User: The target is an acyl-CoA thioesterase from Rhizobiaceae: MHSFAYISYAEEALADFWAAHAPDMPLPAFGVSRVGCQLHRALQVGETVTTAVRVSKIGGKTAGFSILMERGTELVAEAEIVWAACNPDTGEPIPLPEDLRDWLYKYLE
The starting antibody Fv is: VH: QVQLQESGPGLVKPSQTLSLTCSFSGFSIISDGIRAGWIRQPSGKGLEWLAHIIRYDIKFYNPSLKSRLTISKDTSKNQVSLKITSVTAADTAVYFCAHRPSNQPGFEYWGQGTLVTVSS VL: DIQMTQSTSSLSASVGDRVTITCRASQSIEGHLNWYQQKPGKAVKLLIYYASTLQSGVPSRFSGSGSGTDYTLTISSLQQEDFATYFCQQTYDYPWTFGQGTKLEIK

Co-folded model of the target and the binder:
């Protein structure tokens, strides 16, 4: 299994999470500032995992998401994706809106 | 015009439960602007944040008081309340309620405070 | 927990002086720093949020600066009504915490 397949699963899981749960409020532009993945067990061809998304960190300008990839109760991989709130015209980091920071606390582990 | 008014017992005996109420006027906590908290100031000391209730009924507590704190809201009375169980002399302070209605982190509105003394 | 330290507990100054009050966080708070003014018998007043943004209705002689762990409140020309106690507060992470306060007194 390619290491990018795990990152692809994590990004799809985060996209699905956002599509299902994102708050009905004005939102900043987001960019991905960091992606990391820790592999605990290799997956065989034909094996599937379930994913669980949670907020792992709430910074001033960034939000970190943890994506757990599990088979049954066994943790197979864990990814972290960090989003940065950005000015859409300049790309410069801006503070997370306080309403959004409050919403992220709903999902913080 | 937004105004906050604390109401409390003034005097509480040790081991009892301290109950405080913050009444809002000029603002409705139903209309989803709730971001209210409690801060206290012991005599001659600084400010200590105690608890905060925000949108989605999410509640935050100062871990230094552990499970002694309960914050709640009563939307029908336009009030936010704080309870502190098992009080001691260390809980003697002026208690403030405060509110941040805008999409910014500061407490924009404060009550004038109410003194609570814990004494036998 | 993030500790906020105001190393100076009191300052003496005269009307017209430039005054600087400092606040240090135990870790980076990324500019999530508020300043408040407290006077006896009055409601606490928000002066500055996000380290440098002036709250509506606050006189322009007040300004804030800083980043990371080190923050300052500056009063460019002290007025008689500015004698008060000033607190910093971080809102980066719970529990929210205040500095111990700096009392600004008449010299």
């Amino acid at each position: 299994m390619h290491s990018f397949a795990y990152i692809s699963y994590a990004e799809e899981a985060l996209a699905d999470f956002w599509a299902a749960h994102a708050p009905d409020m004005p939102l900043p532009a987001f960019g991905v500032s960091r992606v990391g993945c820790q592999l605990h067990r290799a997956l065989q061809v034909g094996e599937t995992v379930t994913t669980a998304v949670r907020v792992s960190k709430i910074g001033g300008k960034t939000a970190g998401f943890s994506i757990l990839m599990e088979r049954g109760t066994e943790l197979v991989a864990e990814a972290e994706i960090v989003w940065a709130a950005c000015n859409p015209d300049t790309g410069e980091p801006i503070p997370l809106p306080e309403d959004l920071r409050d919403w992220l606390y709903k999902y913080l582990e | 015009q937004v105004q906050l008014q604390e109401s409390g017992p003034g005097l509480v005996k040790p081991s009892q439960t301290l109950s405080l109420t913050c009444s809002f006027s000029g603002f409705s906590i139903i209309s989803d602007g709730i971001r209210a908290g409690w801060i206290r100031q012991p005599s001659g000391k600084g400010l200590e944040w105690l608890a905060h209730i925000i949108r989605y009924d999410i509640k935050f507590y100062n871990p230094s008081l552990k499970s002694r704190l309960t914050i709640s809201k009563d939307t029908s009375k336009n009030q936010v309340s704080l309870k502190i169980t098992s009080v001691t002399a260390a809980d003697t302070a002026v208690y403030f309620c405060a509110h941040r209605p805008s999409n910014q982190p500061g407490f924009e509105y404060w009550g004038q405070g109410t003194l609570v003394t814990v004494s036998s | 927990d993030i500790q906020m330290t105001q190393s100076t507990s009191s300052l003496s100054a005269s009307v017209g002086d430039r005054v600087t009050i400092t606040c240090r966080a135990s870790q980076s708070i990324e500019g999530h720093l508020n300043w408040y003014q407290q006077k006896p018998g009055k409601a606490v007043k928000l002066l500055i949020y996000y380290a440098s943004t002036l709250q509506s209705g606050v006189p322009s002689r007040f300004s804030g600066s800083g980043s990371g762990t080190d923050y300052t409140l500056t009063i460019s020309s002290l007025q008689q009504e500015d004698f008060a106690t000033y607190f910093c507060q971080q809102t980066y992470d719970y529990p929210w915490t205040f500095g111990q306060g700096t009392k600004l007194e008449i010299k």
Where do they meet?

Reply: The heavy chain (HC) faces a target helix carrying acidic Glu98, Asp99 and Asp102, then Trp103, Tyr105 and Lys106. The light chain (LC) reaches target Arg101, Tyr105 and the loop residues Gly59, Gly60 and Pro95. Numbering is sequential along each chain, and residues without HC or LC belong to the target. All structures and binding effects here are computed, not measured.

User: With the start as the reference, what do HC Tyr56Asp and HC Asn103Tyr do?

Reply: HC Tyr56 rests against Trp103 and Lys106, while HC Asn103 hydrogen-bonds to the backbone of Glu98 and Asp99. Predicted binding is weaker. The aspartate finds no steady partner and the new tyrosine only grazes Glu98, losses that probably outweigh a new hydrogen bond from LC Tyr50 to Glu98.

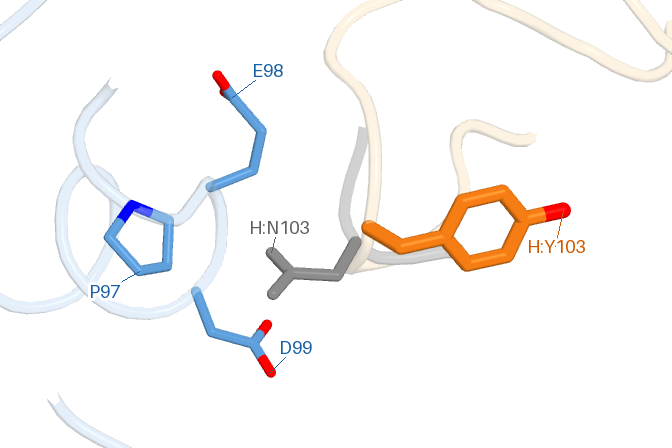
HC Asn103Tyr, old side chain gray and new orange, beside target Pro97, Glu98 and Asp99 in blue. Only one of the repeated predictions is pictured each time, with dashes for its possible hydrogen bonds; some don't hold up in repeat predictions, and the text doesn't count them.

User: What about HC Arg35Gly with HC Pro105Leu?

Reply: HC Arg35 forms salt bridges with Asp99 and Asp102, and HC Pro105 lies against Glu98. Predicted affinity is far lower. The complex cannot be modelled reliably, but removing a positive charge opposite the acidic helix is a plausible contributor.

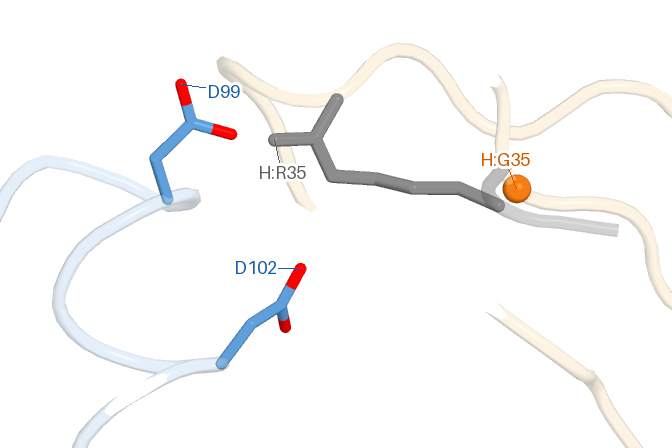
HC Arg35Gly, laid onto the reference pose, near target Asp99 and Asp102.

User: And HC Tyr56Pro with LC Tyr92Asn?

Reply: HC Tyr56 covers Trp103 and Lys106; LC Tyr92 covers Gly59 and Gly60, its backbone hydrogen-bonding to Arg101. This design is a poorer predicted binder. The asparagine keeps Gly59 and bonds to the Gly60 backbone instead of Arg101. Proline makes no lasting contact, so lost aromatic packing may again matter.

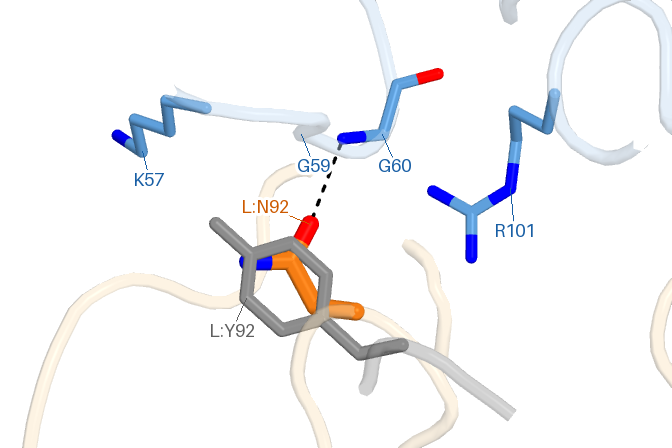
LC Tyr92Asn with target Gly59, Gly60 and Arg101.

User: How do HC Arg100Leu and LC Asp93Pro fare?

Reply: HC Arg100 pairs with Glu98 and Asp102, whereas LC Asp93 just brushes Tyr105. Predicted binding is greatly reduced, with no dependable placement on the target. Lost charge pairing, a proline-distorted loop, or both could be responsible.

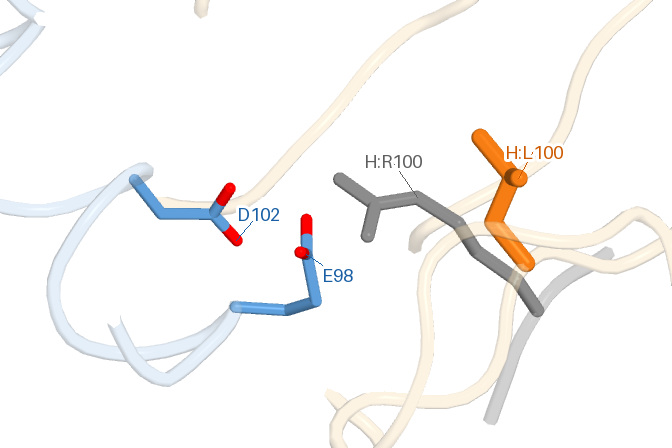
HC Arg100Leu beside target Glu98 and Asp102.

User: What happens with LC Tyr92Gly and LC Tyr94Met?

Reply: The first tyrosine sits on Gly59 and Gly60, the second on Tyr105. Predicted binding is essentially unchanged, so the reference stays. Both replacements touch the target only lightly, but HC Arg35 gains packing against Asp102 and HC Asn103 against Pro97, which may compensate.

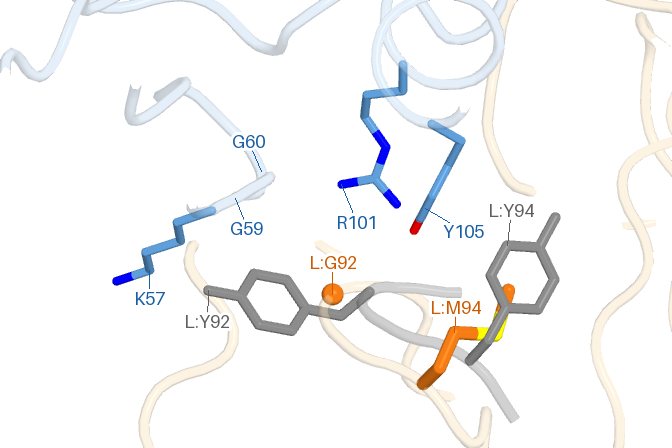
LC Tyr92Gly and LC Tyr94Met with target Gly59, Gly60, Arg101 and Tyr105.

User: And HC Ile54Lys with LC His32Tyr?

Reply: HC Ile54 leans on Asp102, and LC His32 on Gly60. The pair is computed to be unfavorable. Yet lysine adds a salt bridge to Asp102, and tyrosine contacts Arg101 and hydrogen-bonds to the backbone of Gly60 and Leu96. These contacts do not explain the result.

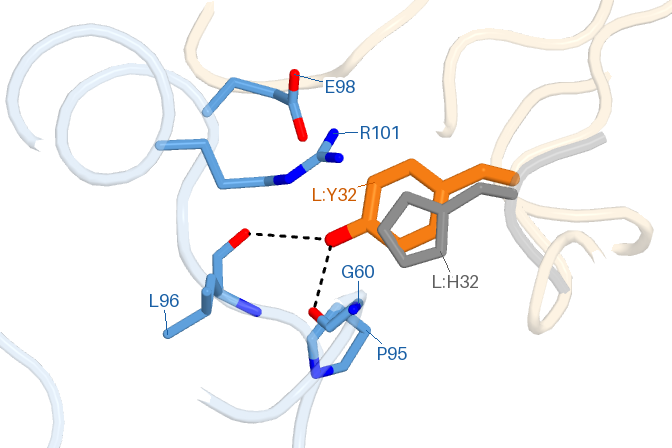
LC His32Tyr among target Gly60, Leu96 and Arg101.

User: What if HC Asn103Tyr comes with HC Pro105His?

Reply: The asparagine holds the backbone of Glu98 and Asp99, and the proline abuts Glu98. Predicted binding is much weaker. No trustworthy arrangement emerges; two larger rings may crowd this loop against the start of the helix.

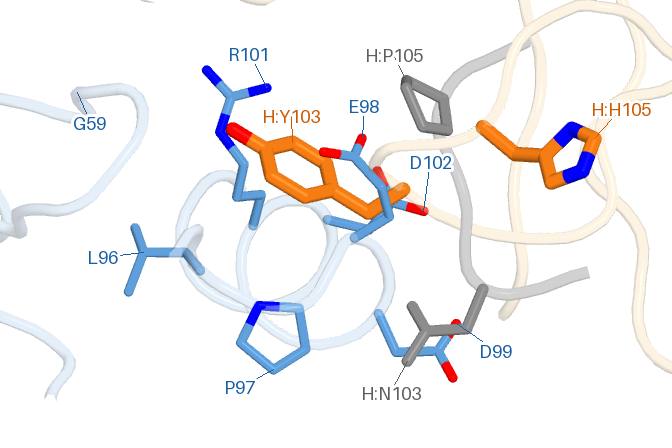
HC Asn103Tyr and HC Pro105His, laid onto the reference pose, near target Pro97, Glu98 and Asp99.

User: How about HC Ile54Leu with LC His32Lys?

Reply: The original residues touch Asp102 and Gly60, respectively. This is a far poorer predicted binder, too uncertain in position for contacts to be read. Lysine might be repelled by nearby Arg101, though leucine's different branching could also matter.

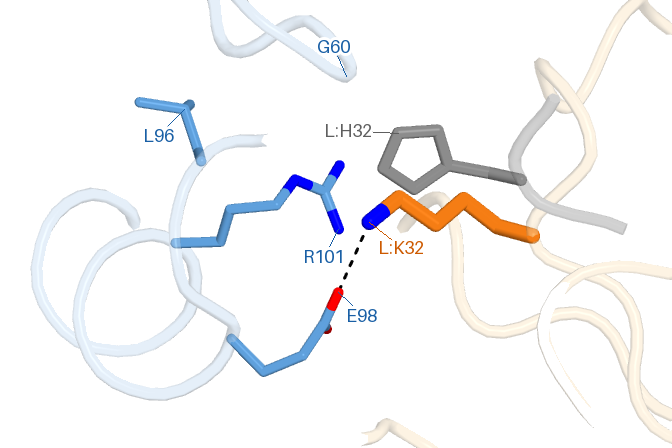
LC His32Lys with target Gly60, Leu96, Glu98 and Arg101.

User: What do HC Asn103Ser and LC Tyr94Leu give?

Reply: HC Asn103 bonds to the helix backbone, and LC Tyr94 meets Tyr105. Predicted affinity is lower. Leucine keeps that contact, but serine loses the backbone bonds, perhaps because it is too short. LC Glu30 also loses its hydrogen bond to Gly60, while LC Tyr50 gains one to Glu98.

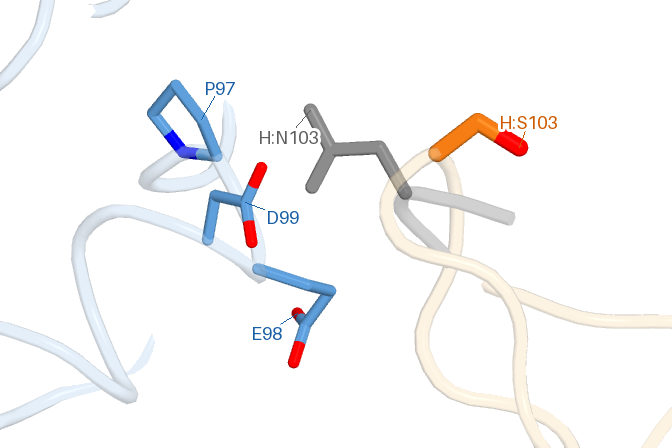
HC Asn103Ser beside target Pro97, Glu98 and Asp99.

User: And HC Asn103His with LC Tyr92Trp?

Reply: The asparagine engages Glu98 and Asp99; the tyrosine engages Gly59, Gly60 and Arg101. Together the edits are computed to be strongly unfavorable. Tryptophan retains Gly59 and Arg101, and LC Tyr50 bonds to Glu98, but histidine merely skims Glu98. Losing the asparagine's backbone bonds probably contributes, without explaining so large a drop.

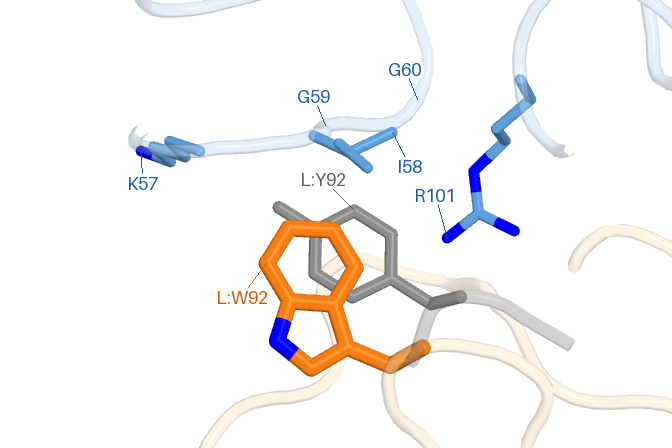
LC Tyr92Trp with target Gly59, Gly60 and Arg101.

User: What about HC Gln104Phe with LC Gly31Glu?

Reply: HC Gln104 grazes Glu98, and LC Gly31 has no regular partner. Predicted binding is improved, and this design becomes the reference. Neither new residue adds a steady contact, so the effect may be indirect. HC Phe60 reaches Asp102, and hydrogen bonds form from the HC Asn103 backbone to Asp99 and from LC His32 to Glu98. Some contacts lapse, including the HC Arg35 bridge to Asp102.

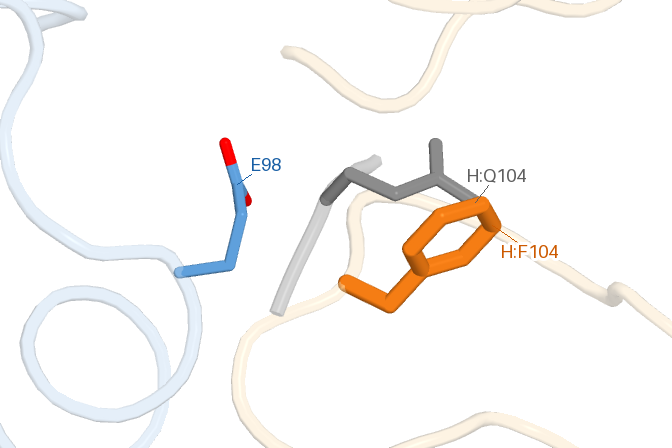
HC Gln104Phe beside target Glu98.

User: From there, what do HC Pro105Asn and LC Tyr92Asn do?

Reply: The proline touches Glu98, and the tyrosine now contacts Gly59 and Arg101. Predicted affinity is about the same, and neither edit is kept. HC Asn105 still lies against Glu98, while LC Asn92 bonds to the Gly60 backbone and keeps its own backbone bond to Arg101. Neither original ring appears essential.

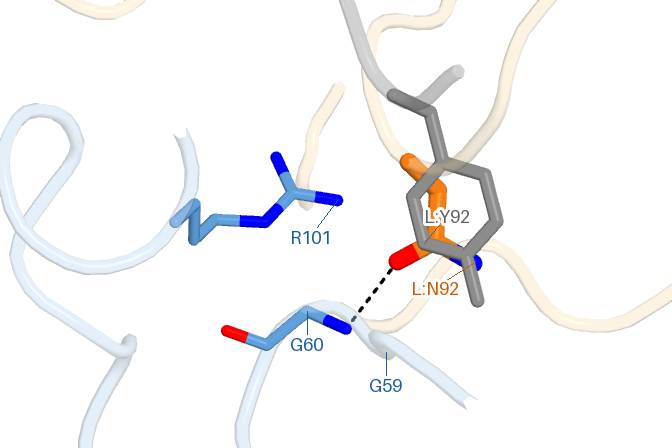
LC Tyr92Asn near target Gly59, Gly60 and Arg101.

User: And HC Ile54Arg with HC Tyr56Lys?

Reply: HC Ile54 meets Asp102; HC Tyr56 rests on Trp103 and here bonds to the Asp24 backbone. Predicted binding is reduced, although arginine forms salt bridges with Asp99 and Asp102, and lysine with Asp24. The Trp103 packing disappears, as does a hydrogen bond from LC Asp93 to Tyr105. The new bridges may not repay those losses and the cost of stripping water from charged groups.

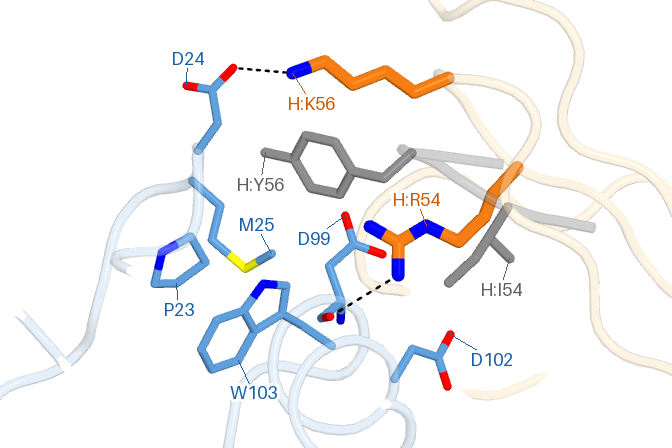
HC Ile54Arg and HC Tyr56Lys with target Asp24, Asp99, Asp102 and Trp103.

User: How do HC Phe60Leu and HC Arg100His fare?

Reply: In the reference, the phenylalanine contacts Asp102 and Tyr105, and the arginine pairs with Asp102. Predicted binding is stronger, making this the new reference. Leucine keeps Tyr105, histidine has no stable contact, and some LC hydrogen bonds vanish. However, HC Arg35 regains Asp102, HC Ile54 reaches Tyr105 and HC Arg55 meets Asp99. A smaller residue at HC position 100 may let these neighbors settle.

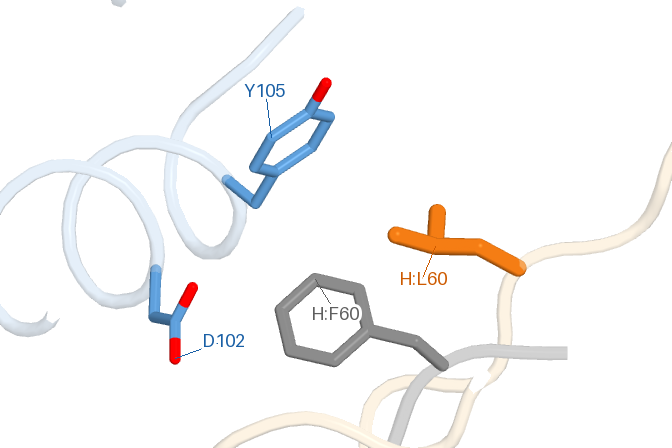
HC Phe60Leu beside target Asp102 and Tyr105.

User: What about the reversions HC Leu60Phe and HC Phe104Gln?

Reply: The leucine lies on Tyr105, and the phenylalanine brushes Glu98. Predicted affinity is higher, so both edits enter the reference. The restored residues make those same contacts. HC Arg35 adds packing on Asp102 while several contacts with Asp99 fade, leaving no clear explanation. The earlier gains apparently do not require HC Leu60 or HC Phe104.

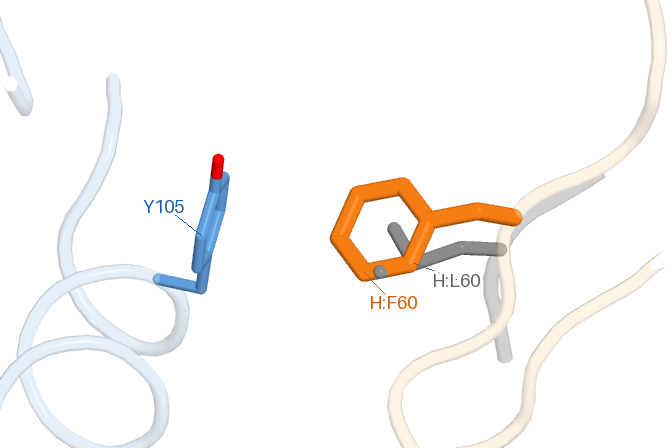
HC Leu60Phe beside target Tyr105.

User: And HC Ser31Thr with HC His100Arg?

Reply: Neither existing residue touches the target consistently. The design is a poorer predicted binder. Threonine also stays clear, while arginine recovers salt bridges to Glu98 and Asp102. This suggests histidine suits the position better despite making fewer contacts, though an effect of threonine cannot be excluded.

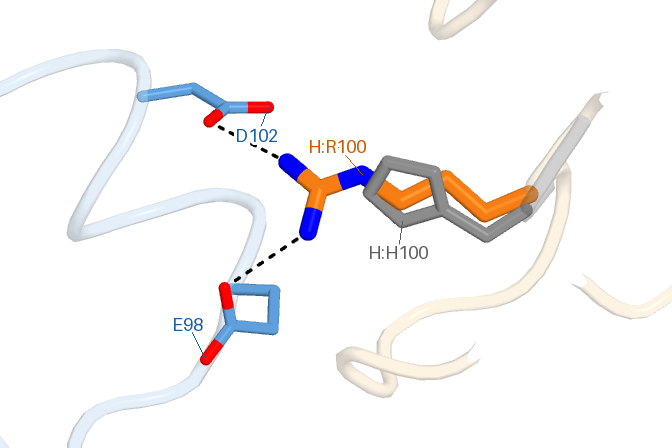
HC His100Arg with target Glu98 and Asp102.

User: What do HC Arg35Lys and LC Tyr50Trp do?

Reply: HC Arg35 bridges Asp99 and Asp102, and LC Tyr50 sits against Pro95. Predicted binding is weaker. Tryptophan keeps Pro95, but lysine pairs with Glu98 and Asp102. HC Ser102 gains a bond to Asp99, while HC Asn103 loses Pro97 and its bonds to the helix backbone. Arginine's broad, forked tip may support a geometry that lysine cannot.

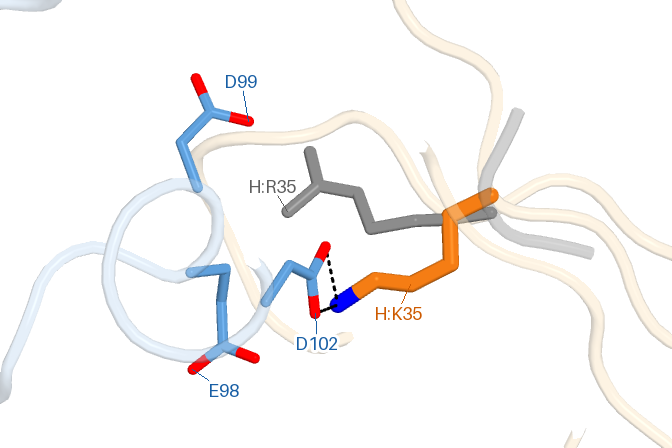
HC Arg35Lys among target Glu98, Asp99 and Asp102.

User: Which design is best overall?

Reply: The current reference, a far better predicted binder than the start: VH: QVQLQESGPGLVKPSQTLSLTCSFSGFSIISDGIRAGWIRQPSGKGLEWLAHIIRYDIKFYNPSLKSRLTISKDTSKNQVSLKITSVTAADTAVYFCAHHPSNQPGFEYWGQGTLVTVSS VL: DIQMTQSTSSLSASVGDRVTITCRASQSIEEHLNWYQQKPGKAVKLLIYYASTLQSGVPSRFSGSGSGTDYTLTISSLQQEDFATYFCQQTYDYPWTFGQGTKLEIK
It differs from the start only by HC Arg100His and LC Gly31Glu, neither examined alone. In its confidently modelled interface, LC Glu31 forms a salt bridge with Lys61.

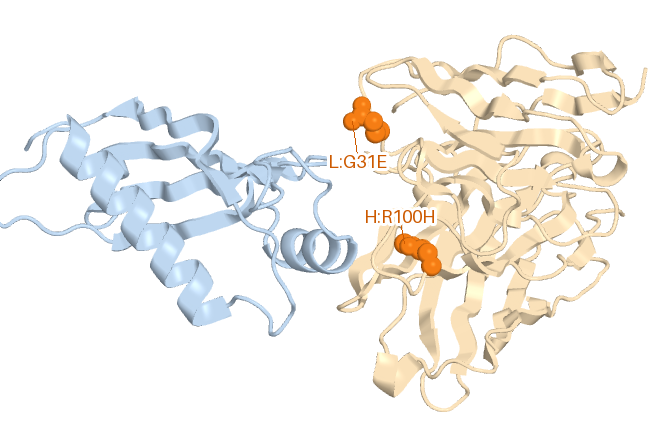
The whole final complex, target pale blue and binder pale orange, with side chains that differ from the start as orange spheres.

User: What does this target want from a binder?

Reply: Because edits come in pairs, single-position preferences are inferences. At the acidic helix, the predictions favor HC Arg35 pairing with Asp99 and Asp102, and the small amide of HC Asn103 bonding to the backbone. They also favor aromatic HC Tyr56 on Trp103, with hydrophobic HC Ile54, HC Ile58 and HC Phe60 around Tyr105. Histidine is preferred at HC position 100, and LC His32 with acidic LC Glu30 and LC Glu31 suits the loop at Gly60 and Lys61. LC positions 92 and 94 tolerate some smaller residues.

The predictions disfavor replacing HC Arg35, HC Tyr56, HC Asn103 or LC His32, putting bulky residues at HC position 105, and adding positive charge at HC position 54. Even against this acidic helix, extra salt bridges do not reliably raise predicted affinity.